A tryptophan on a loop is the most distinctive residue of this site on Protein yippee-like from Trichonephila inaurata madagascariensis. Near it lie aromatic and aliphatic side chains and a run of acidic residues. The binder is a helical miniprotein of 76 residues. All structures and binding effects described here are computed, and none has been checked by experiment.

Target sequence: MEGSTSSGSPDNVNTLLMCSVCKTIVVSNSIVGSTETEYLVDKVTNVEFDDEINEHGNIYIFCPECWVLIGHCDVNHENKRFYKNLLIKAFVNGIQNQKPEHSSTS

Starting binder: QLPYNFSKEPATEENKRRLRRLLRKMGPEEAASVMIRALAKYGVPAKDFADAQALVVDNAELMDLVLAEMERELAQ

This is the structural model for those sequences.
Amino acid sequence: MEGSTSSGSPDNVNTLLMCSVCKTIVVSNSIVGSTETEYLVDKVTNVEFDDEINEHGNIYIFCPECWVLIGHCDVNHENKRFYKNLLIKAFVNGIQNQKPEHSSTS
Amino acid sequence: QLPYNFSKEPATEENKRRLRRLLRKMGPEEAASVMIRALAKYGVPAKDFADAQALVVDNAELMDLVLAEMERELAQ
């Protein structure tokens, strides 16, 4: 058995999530999974948790700089989930990604 | 990219708090739909929820218009 730790970067290593509006870093090295629409996150760097429970019994999470909605979690601030379309994902190791098309020469 | 040229004052903290309350009632999917439609009434295209939020936090007048539309939707 190969222990094939398919070594694409593990979701919680060398990865940043930034608010797509103001680029503030909100998650560092803590993505533990994802769905089609959300990143699942263990720890956050810098966010604002709402004071009141939403209609679904959860707590919304907001960017601390620009106050836009970026995710939600349980009332204990556990099980944090961030909306993929509201964040920018970046890798801090630099050059190992191979997505040539993000920047068509502008 | 805004089609009209109001002063580009960012949204107030009071109105950001109002947006937060409306988001608690609507959720992100309905809020995105309403915000995008409200902005379109003024010729301000938003591609998605992130874009709509960016537009309203950067412009207090757009925020006011969007908040009013969200309140109308919740009243139905």

Every substitution is made in the binder. Each design is compared with the reference, the best design up to that point.

## Design 1

What happens on changing glutamate 13 to methionine and arginine 20 to serine?

Result: Predicted binding is reduced, and the starting binder remains the reference. In the first helix, Met13 packs on the target's Trp67, which Glu13 only grazes. Ser20 keeps target Phe62 but trades packing on Trp67 for a hydrogen bond to its backbone. The binder's Arg24 also loses a backbone hydrogen bond to target Glu55. Neither substitution can be blamed alone.

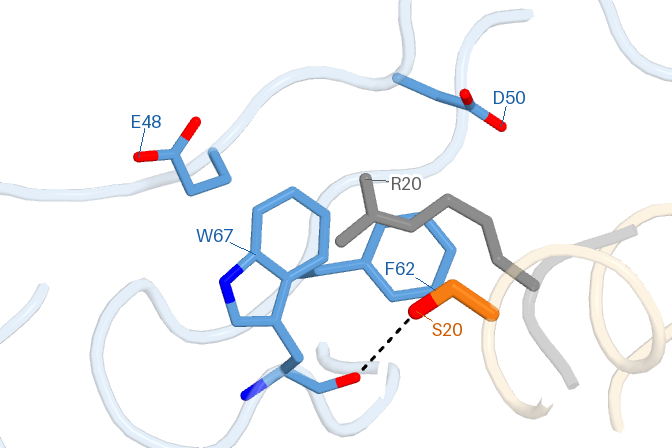
Arginine 20 to serine near target Phe62 and Trp67, with the old side chain gray, the new one orange and target residues blue. Here and below, any dashes link polar atoms that lie close in one sampled model; the text counts only contacts that most of the models share.

## Design 2

Does changing lysine 16 to arginine matter?

Result: The substitution is predicted to be harmless, but brings no gain and is not kept. Both long, positive side chains lie against the target's Trp67, apparently serving equally well.

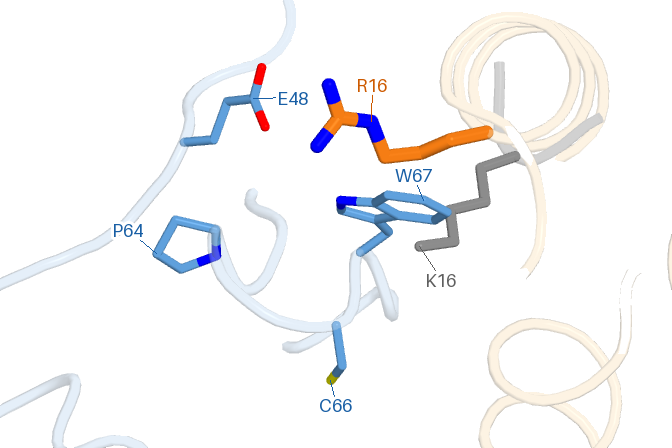
Lysine 16 to arginine near target Glu48, Cys66 and Trp67.

## Design 3

How does the binder fare with leucine 23 to phenylalanine and alanine 50 to isoleucine?

Result: It is far less likely to bind, by the model. Phe23 packs on the target's Phe62 and Leu69, which Leu23 only brushes. In the third helix, position 50 moves from target Leu86 to target Ser20, and the binder's Phe49 loses target Leu69. Despite new contacts elsewhere, the added bulk may disturb the fit.

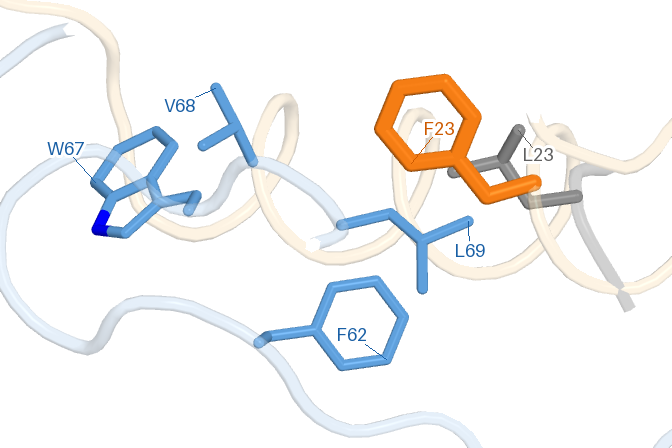
Leucine 23 to phenylalanine near target Phe62 and Leu69.

## Design 4

What comes of changing arginine 24 to lysine?

Result: Predicted binding is sharply reduced, and no reliable complex emerges. Arg24, in the first helix, forms salt bridges with the target's Asp50 and Glu52, packs on Asn54 and bonds backbone to backbone with Glu55. Lysine keeps the charge, so arginine's reach and broad hydrogen-bonding tip probably matter too.

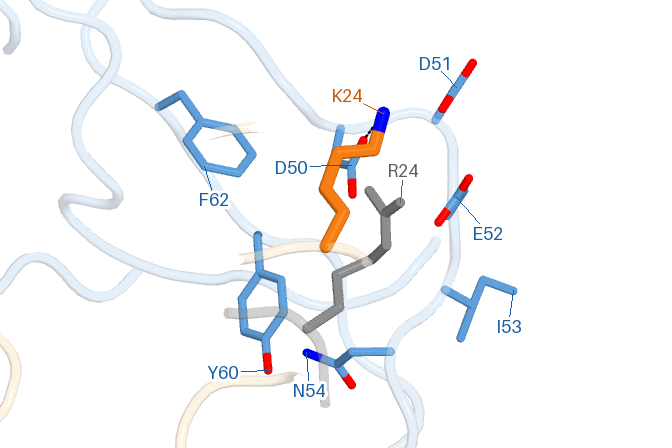
Arginine 24 to lysine near target Asp50, Glu52 and Asn54.

## Design 5

What is the effect of aspartate 58 to asparagine?

Result: The substitution is predicted to be helpful, and this design becomes the reference. Asp58, in the third helix, has no lasting target contact, while Asn58 just reaches the target's Val21. The binder's Glu13 also settles on target Trp67. These small shifts explain little, though removing a negative charge may suit this acidic site.

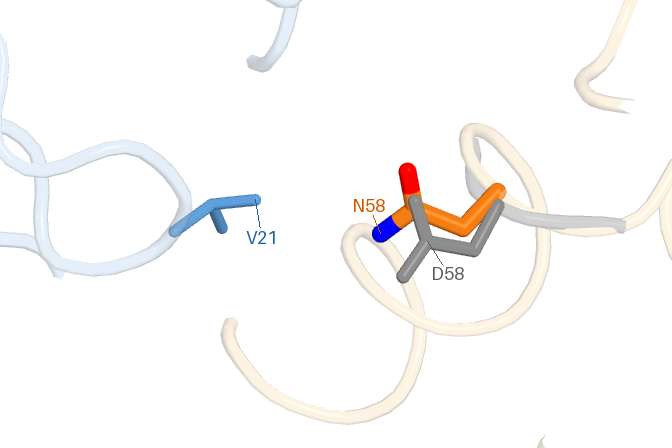
Aspartate 58 to asparagine near target Val21.

## Design 6

How does leucine 23 to lysine turn out?

Result: By the model, this design is much less likely to bind, and its placement is uncertain. Leu23 only skims the target's Tyr60, Phe62 and Leu69, but these are largely nonpolar neighbors, among which a charge is probably costly to bury.

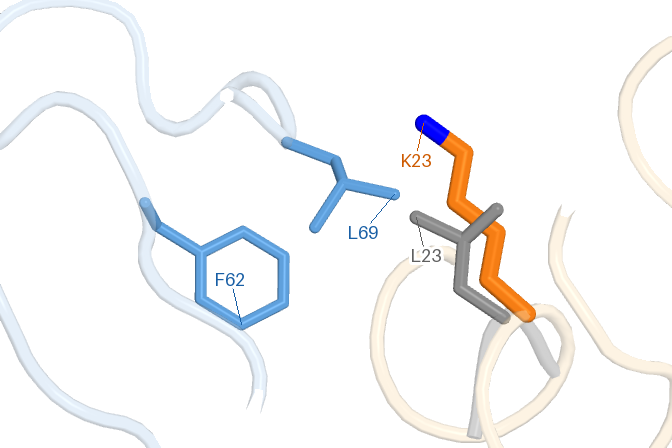
Leucine 23 to lysine, laid onto the reference pose, near target Phe62 and Leu69.

## Design 7

What follows from alanine 50 to tyrosine with glutamine 53 to glutamate?

Result: The pair is predicted to be very harmful, leaving no dependable pose. In the reference's third helix, Ala50 sits against target Leu86, while Gln53 packs on target Val68 and Leu69 and hydrogen bonds to the Leu69 backbone. Tyrosine may be too large, and glutamate lacks the amide's hydrogen bond donor. Either could be responsible.

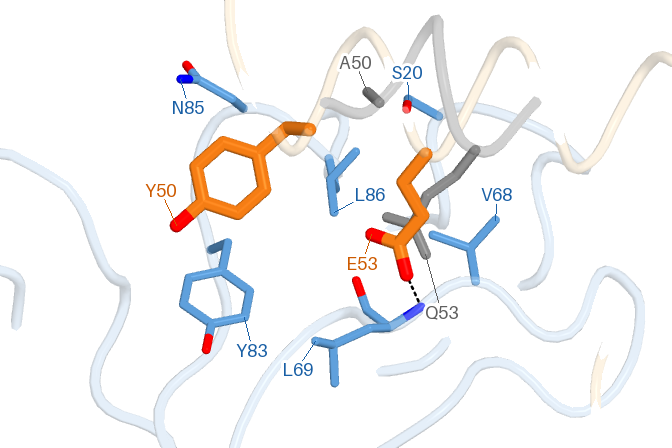
Alanine 50 to tyrosine and glutamine 53 to glutamate near target Val68, Leu69 and Leu86.

## Design 8

What about leucine 23 to alanine with phenylalanine 49 to aspartate?

Result: Predicted binding is greatly reduced, with no clear docking arrangement. Phe49, in the third helix, ordinarily covers the target's Leu69 and Leu86, and Leu23 lies at the edge of the same patch. Both substitutions remove nonpolar surface and one adds a charge, a plausible joint cause.

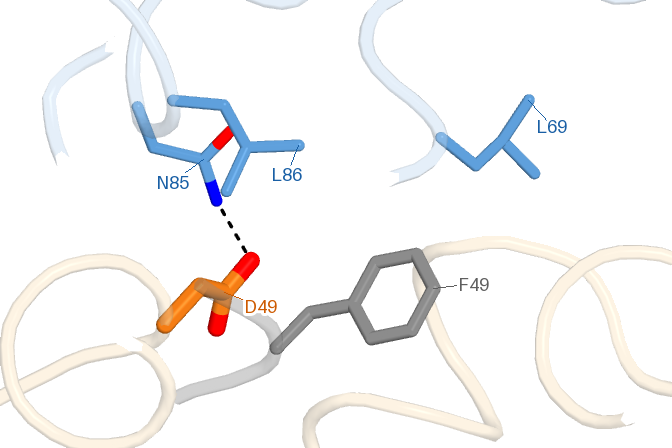
Phenylalanine 49 to aspartate near target Leu69 and Leu86.

## Design 9

What does arginine 24 to tyrosine do?

Result: It makes the binder far less likely to bind, by the model, which finds no convincing pose. A neutral ring cannot replace the salt bridges to the target's Asp50 and Glu52. Together with the lysine design, this suggests that both arginine's charge and its shape count.

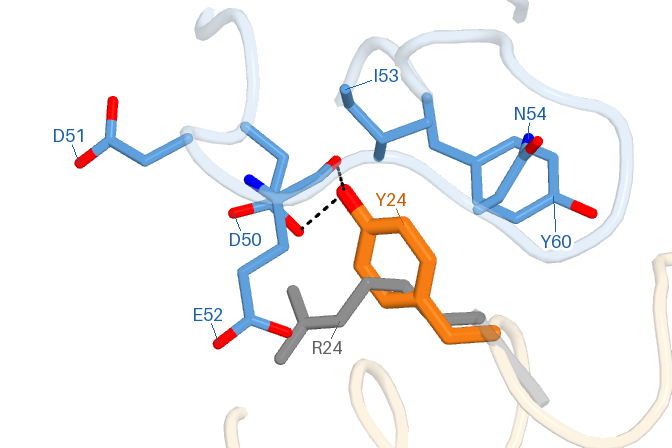
Arginine 24 to tyrosine near target Asp50, Glu52 and Asn54.

## Design 10

How do glutamate 13 to glutamine and proline 28 to glutamine compare with the reference?

Result: Predicted binding is essentially unchanged, so the reference stands. Position 13 stays on target Trp67. In the second helix, Gln28 keeps target Tyr83, adds Leu69 and exchanges packing on Tyr60 for a backbone hydrogen bond. The binder's Leu23 gains target Phe62, but its Arg17 and Arg20 leave Trp67, so gains and losses may cancel.

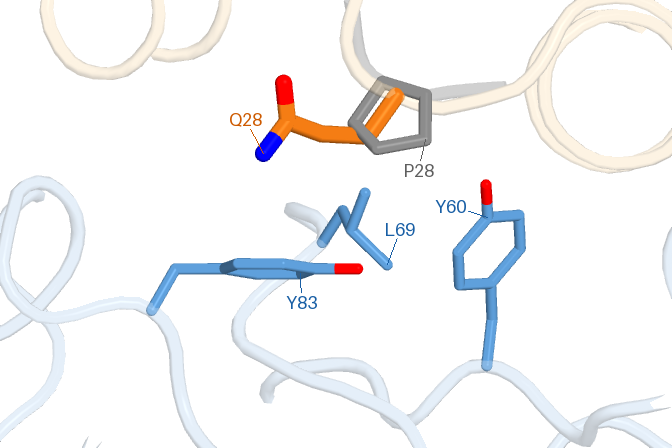
Proline 28 to glutamine near target Tyr60, Leu69 and Tyr83.

## Design 11

What happens with arginine 20 to tryptophan and alanine 54 to glutamine?

Result: The combination is predicted to be strongly harmful, and no trustworthy complex forms. In the reference, Arg20 pairs with target Glu48 and packs on Phe62 and Trp67, while Ala54, in the third helix, rests on target Val21. The salt bridge cannot survive, and either bulky replacement may crowd the interface.

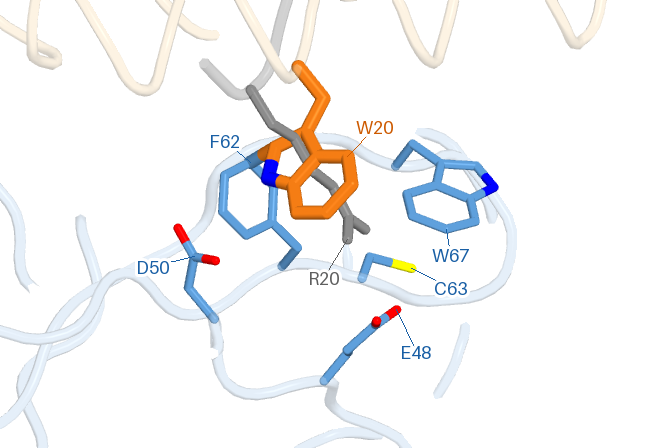
Arginine 20 to tryptophan near target Glu48, Phe62 and Trp67.

## Design 12

What is the outcome of arginine 20 to leucine?

Result: Predicted binding is reduced by a wide margin. Leu20 keeps target Phe62 and touches target Asp50, but gives up Trp67 and the salt bridge to Glu48. A wholly nonpolar side chain seems ill suited to this border between aromatic and acidic residues.

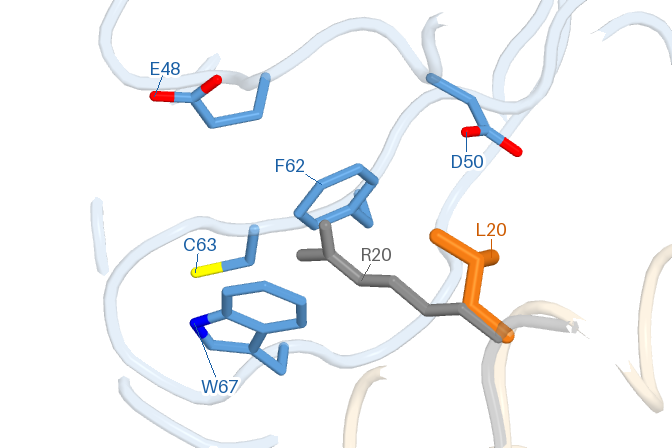
Arginine 20 to leucine near target Glu48, Asp50, Phe62 and Trp67.

## Design 13

What comes of leucine 23 to isoleucine with leucine 65 to valine?

Result: Predicted binding is improved, and both substitutions enter the reference. Ile23 packs on the target's Leu69, where leucine makes only glancing contact. Position 65, in the fourth helix, has no regular target contact before or after. The gain comes even though the binder's Arg20 loses its salt bridge to target Glu48.

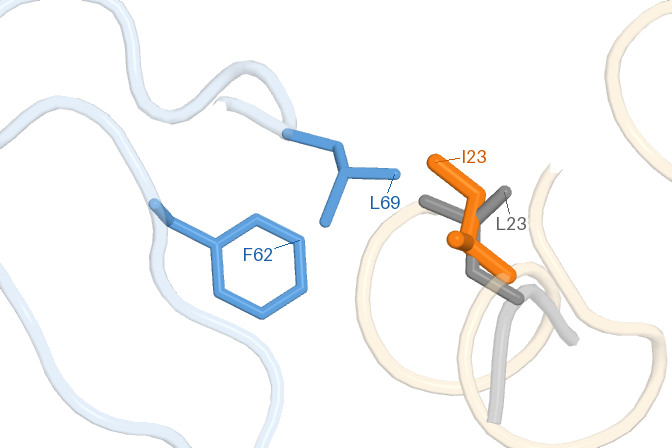
Leucine 23 to isoleucine near target Phe62 and Leu69.

## Design 14

What if isoleucine 23 goes back to leucine while Val65 stays?

Result: The reversal is predicted to be harmful, so Ile23 is retained. Packing on target Leu69 loosens and the binder's Arg24 loses target Tyr60, although the bridge from Arg20 to target Glu48 returns. This isolates a benefit of isoleucine, whose branch close to the backbone probably fits the patch better.

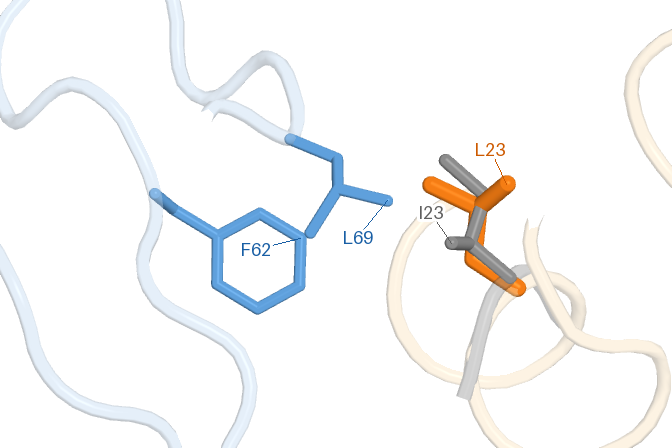
Isoleucine 23 to leucine near target Phe62 and Leu69.

## Design 15

How does the binder respond to arginine 17 to glutamate and glutamate 73 to aspartate?

Result: By the model, it is much less likely to bind. Position 17, in the first helix, still packs on target Trp67, and position 73, in the fourth, still has no steady target contact. The contacts do not explain the drop. Repulsion between Glu17 and the target's acidic loop is possible, but Asp73 may contribute.

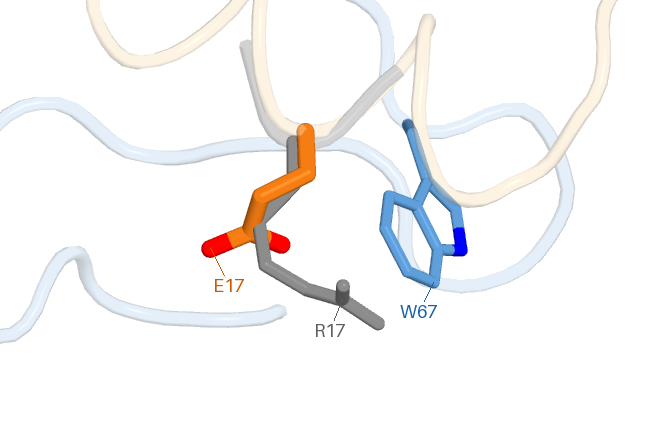
Arginine 17 to glutamate near target Trp67.

## Design 16

What is the effect of phenylalanine 49 to tyrosine with alanine 54 to valine?

Result: Predicted binding is heavily reduced, and the binder has no well-defined position. Phe49 normally meets target Leu69 and Leu86, and Ala54 meets target Val21. An added hydroxyl or a pair of methyl groups may be too much for this face, though their effects cannot be separated.

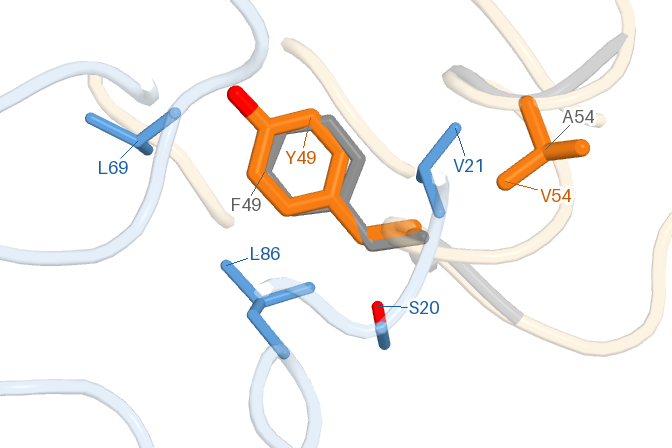
Phenylalanine 49 to tyrosine and alanine 54 to valine, laid onto the reference pose, near target Val21, Leu69 and Leu86.

## Design 17

What do glutamate 13 to arginine and asparagine 15 to glutamine bring?

Result: Together they are predicted to be helpful, and both are carried forward. Arg13 packs on target Trp67, as glutamate does, while its first-helix neighbor at 15 makes no persistent target contact in either form. A positive charge may suit the tryptophan ring and the acidic surroundings, but neither substitution is tested alone.

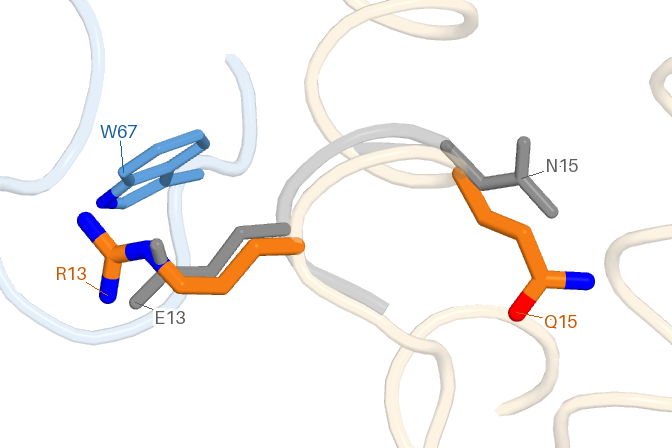
Glutamate 13 to arginine and asparagine 15 to glutamine, with target Trp67.

## Design 18

How does arginine 20 to glutamine with proline 28 to tyrosine fare?

Result: This design is more likely to bind, by the model, and becomes the reference. Tyr28 keeps the packing on target Tyr60 and Leu69, adds Tyr83, and forms a backbone hydrogen bond with Tyr60 and a hydrogen bond with Asn85. Gln20 stays on target Phe62 and now bonds to the Trp67 backbone.

The binder's Arg17 takes over the salt bridge to target Glu48, which Arg20 holds in the preceding reference. Its Ile23 gains target Tyr60, while its Arg24 stops packing on target Asp50. Ser20 and Gln28 make similar backbone bonds in designs that bring no gain, so Tyr28's wider contacts may matter, but the credit belongs to the pair.

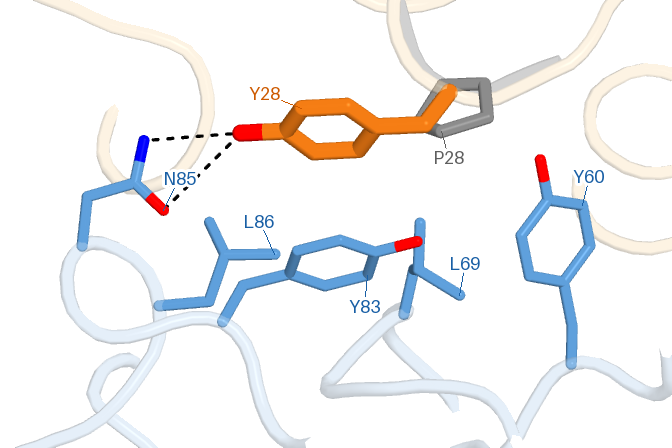
Proline 28 to tyrosine near target Tyr60, Leu69, Tyr83 and Asn85.

## Design 19

What happens on changing glutamine 53 to leucine?

Result: The substitution is predicted to be very harmful, with no credible pose, and is not kept. Leucine could in principle pack on the target's Val68 and Leu69, but its side chain cannot hydrogen bond to the Leu69 backbone. As the glutamate design also hints, the amide is probably what matters.

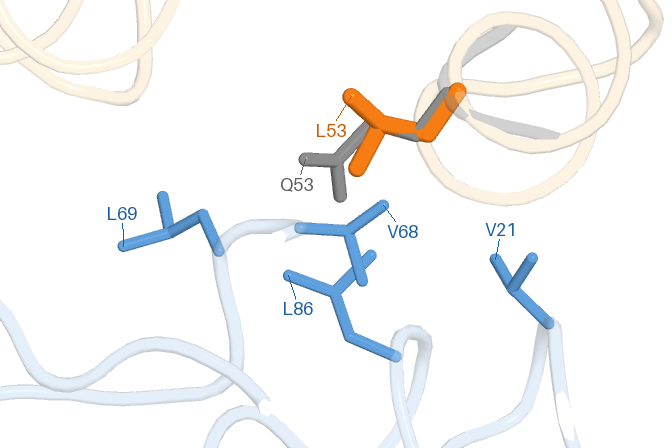
Glutamine 53 to leucine, laid onto the reference pose, near target Val68 and Leu69.

## What the target favors

Design 18 is the best overall. It carries Arg13, Gln15, Gln20, Ile23, Tyr28, Asn58 and Val65, has a confidently modelled interface, and is predicted to be far more likely to bind than the starting binder.

Final binder: QLPYNFSKEPATREQKRRLQRLIRKMGYEEAASVMIRALAKYGVPAKDFADAQALVVNNAELMDVVLAEMERELAQ

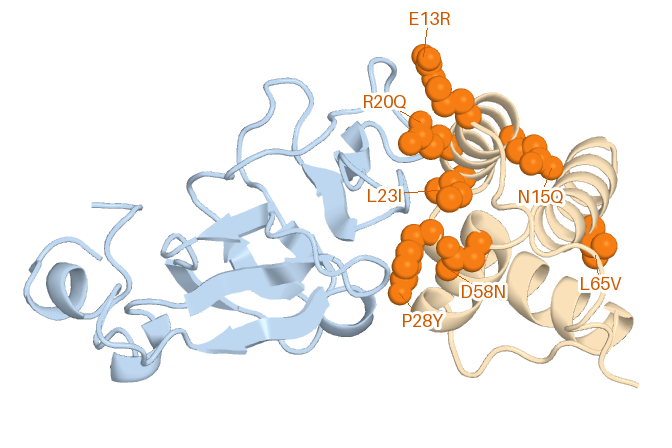
The final complex, with the target pale blue, the binder pale orange and side chains that differ from the start as orange spheres.

The predictions favor arginine at binder position 24, facing the target's Asp50, Asp51 and Glu52, and glutamine at binder position 53, bonded to the backbone of target Leu69. Around target Trp67, they favor long, positive side chains at binder positions 13, 16 and 17. Binder position 20 appears to need a long side chain with a polar tip, either arginine or, alongside Tyr28, glutamine.

On the nonpolar patch around target Leu69, the preferred binder has Ile23, Tyr28 and Phe49. Its Val57 rests on target Val68, it keeps small alanines at 50 and 54, and neutral asparagine is preferred to aspartate at 58.

The clearest things to avoid in the binder are lysine or tyrosine at 24, leucine at 20 or 53, and lysine at 23. Paired substitutions also caution, less certainly, against enlarging 50 or 54, making 49 more polar, and placing a negative charge at 17 or 53.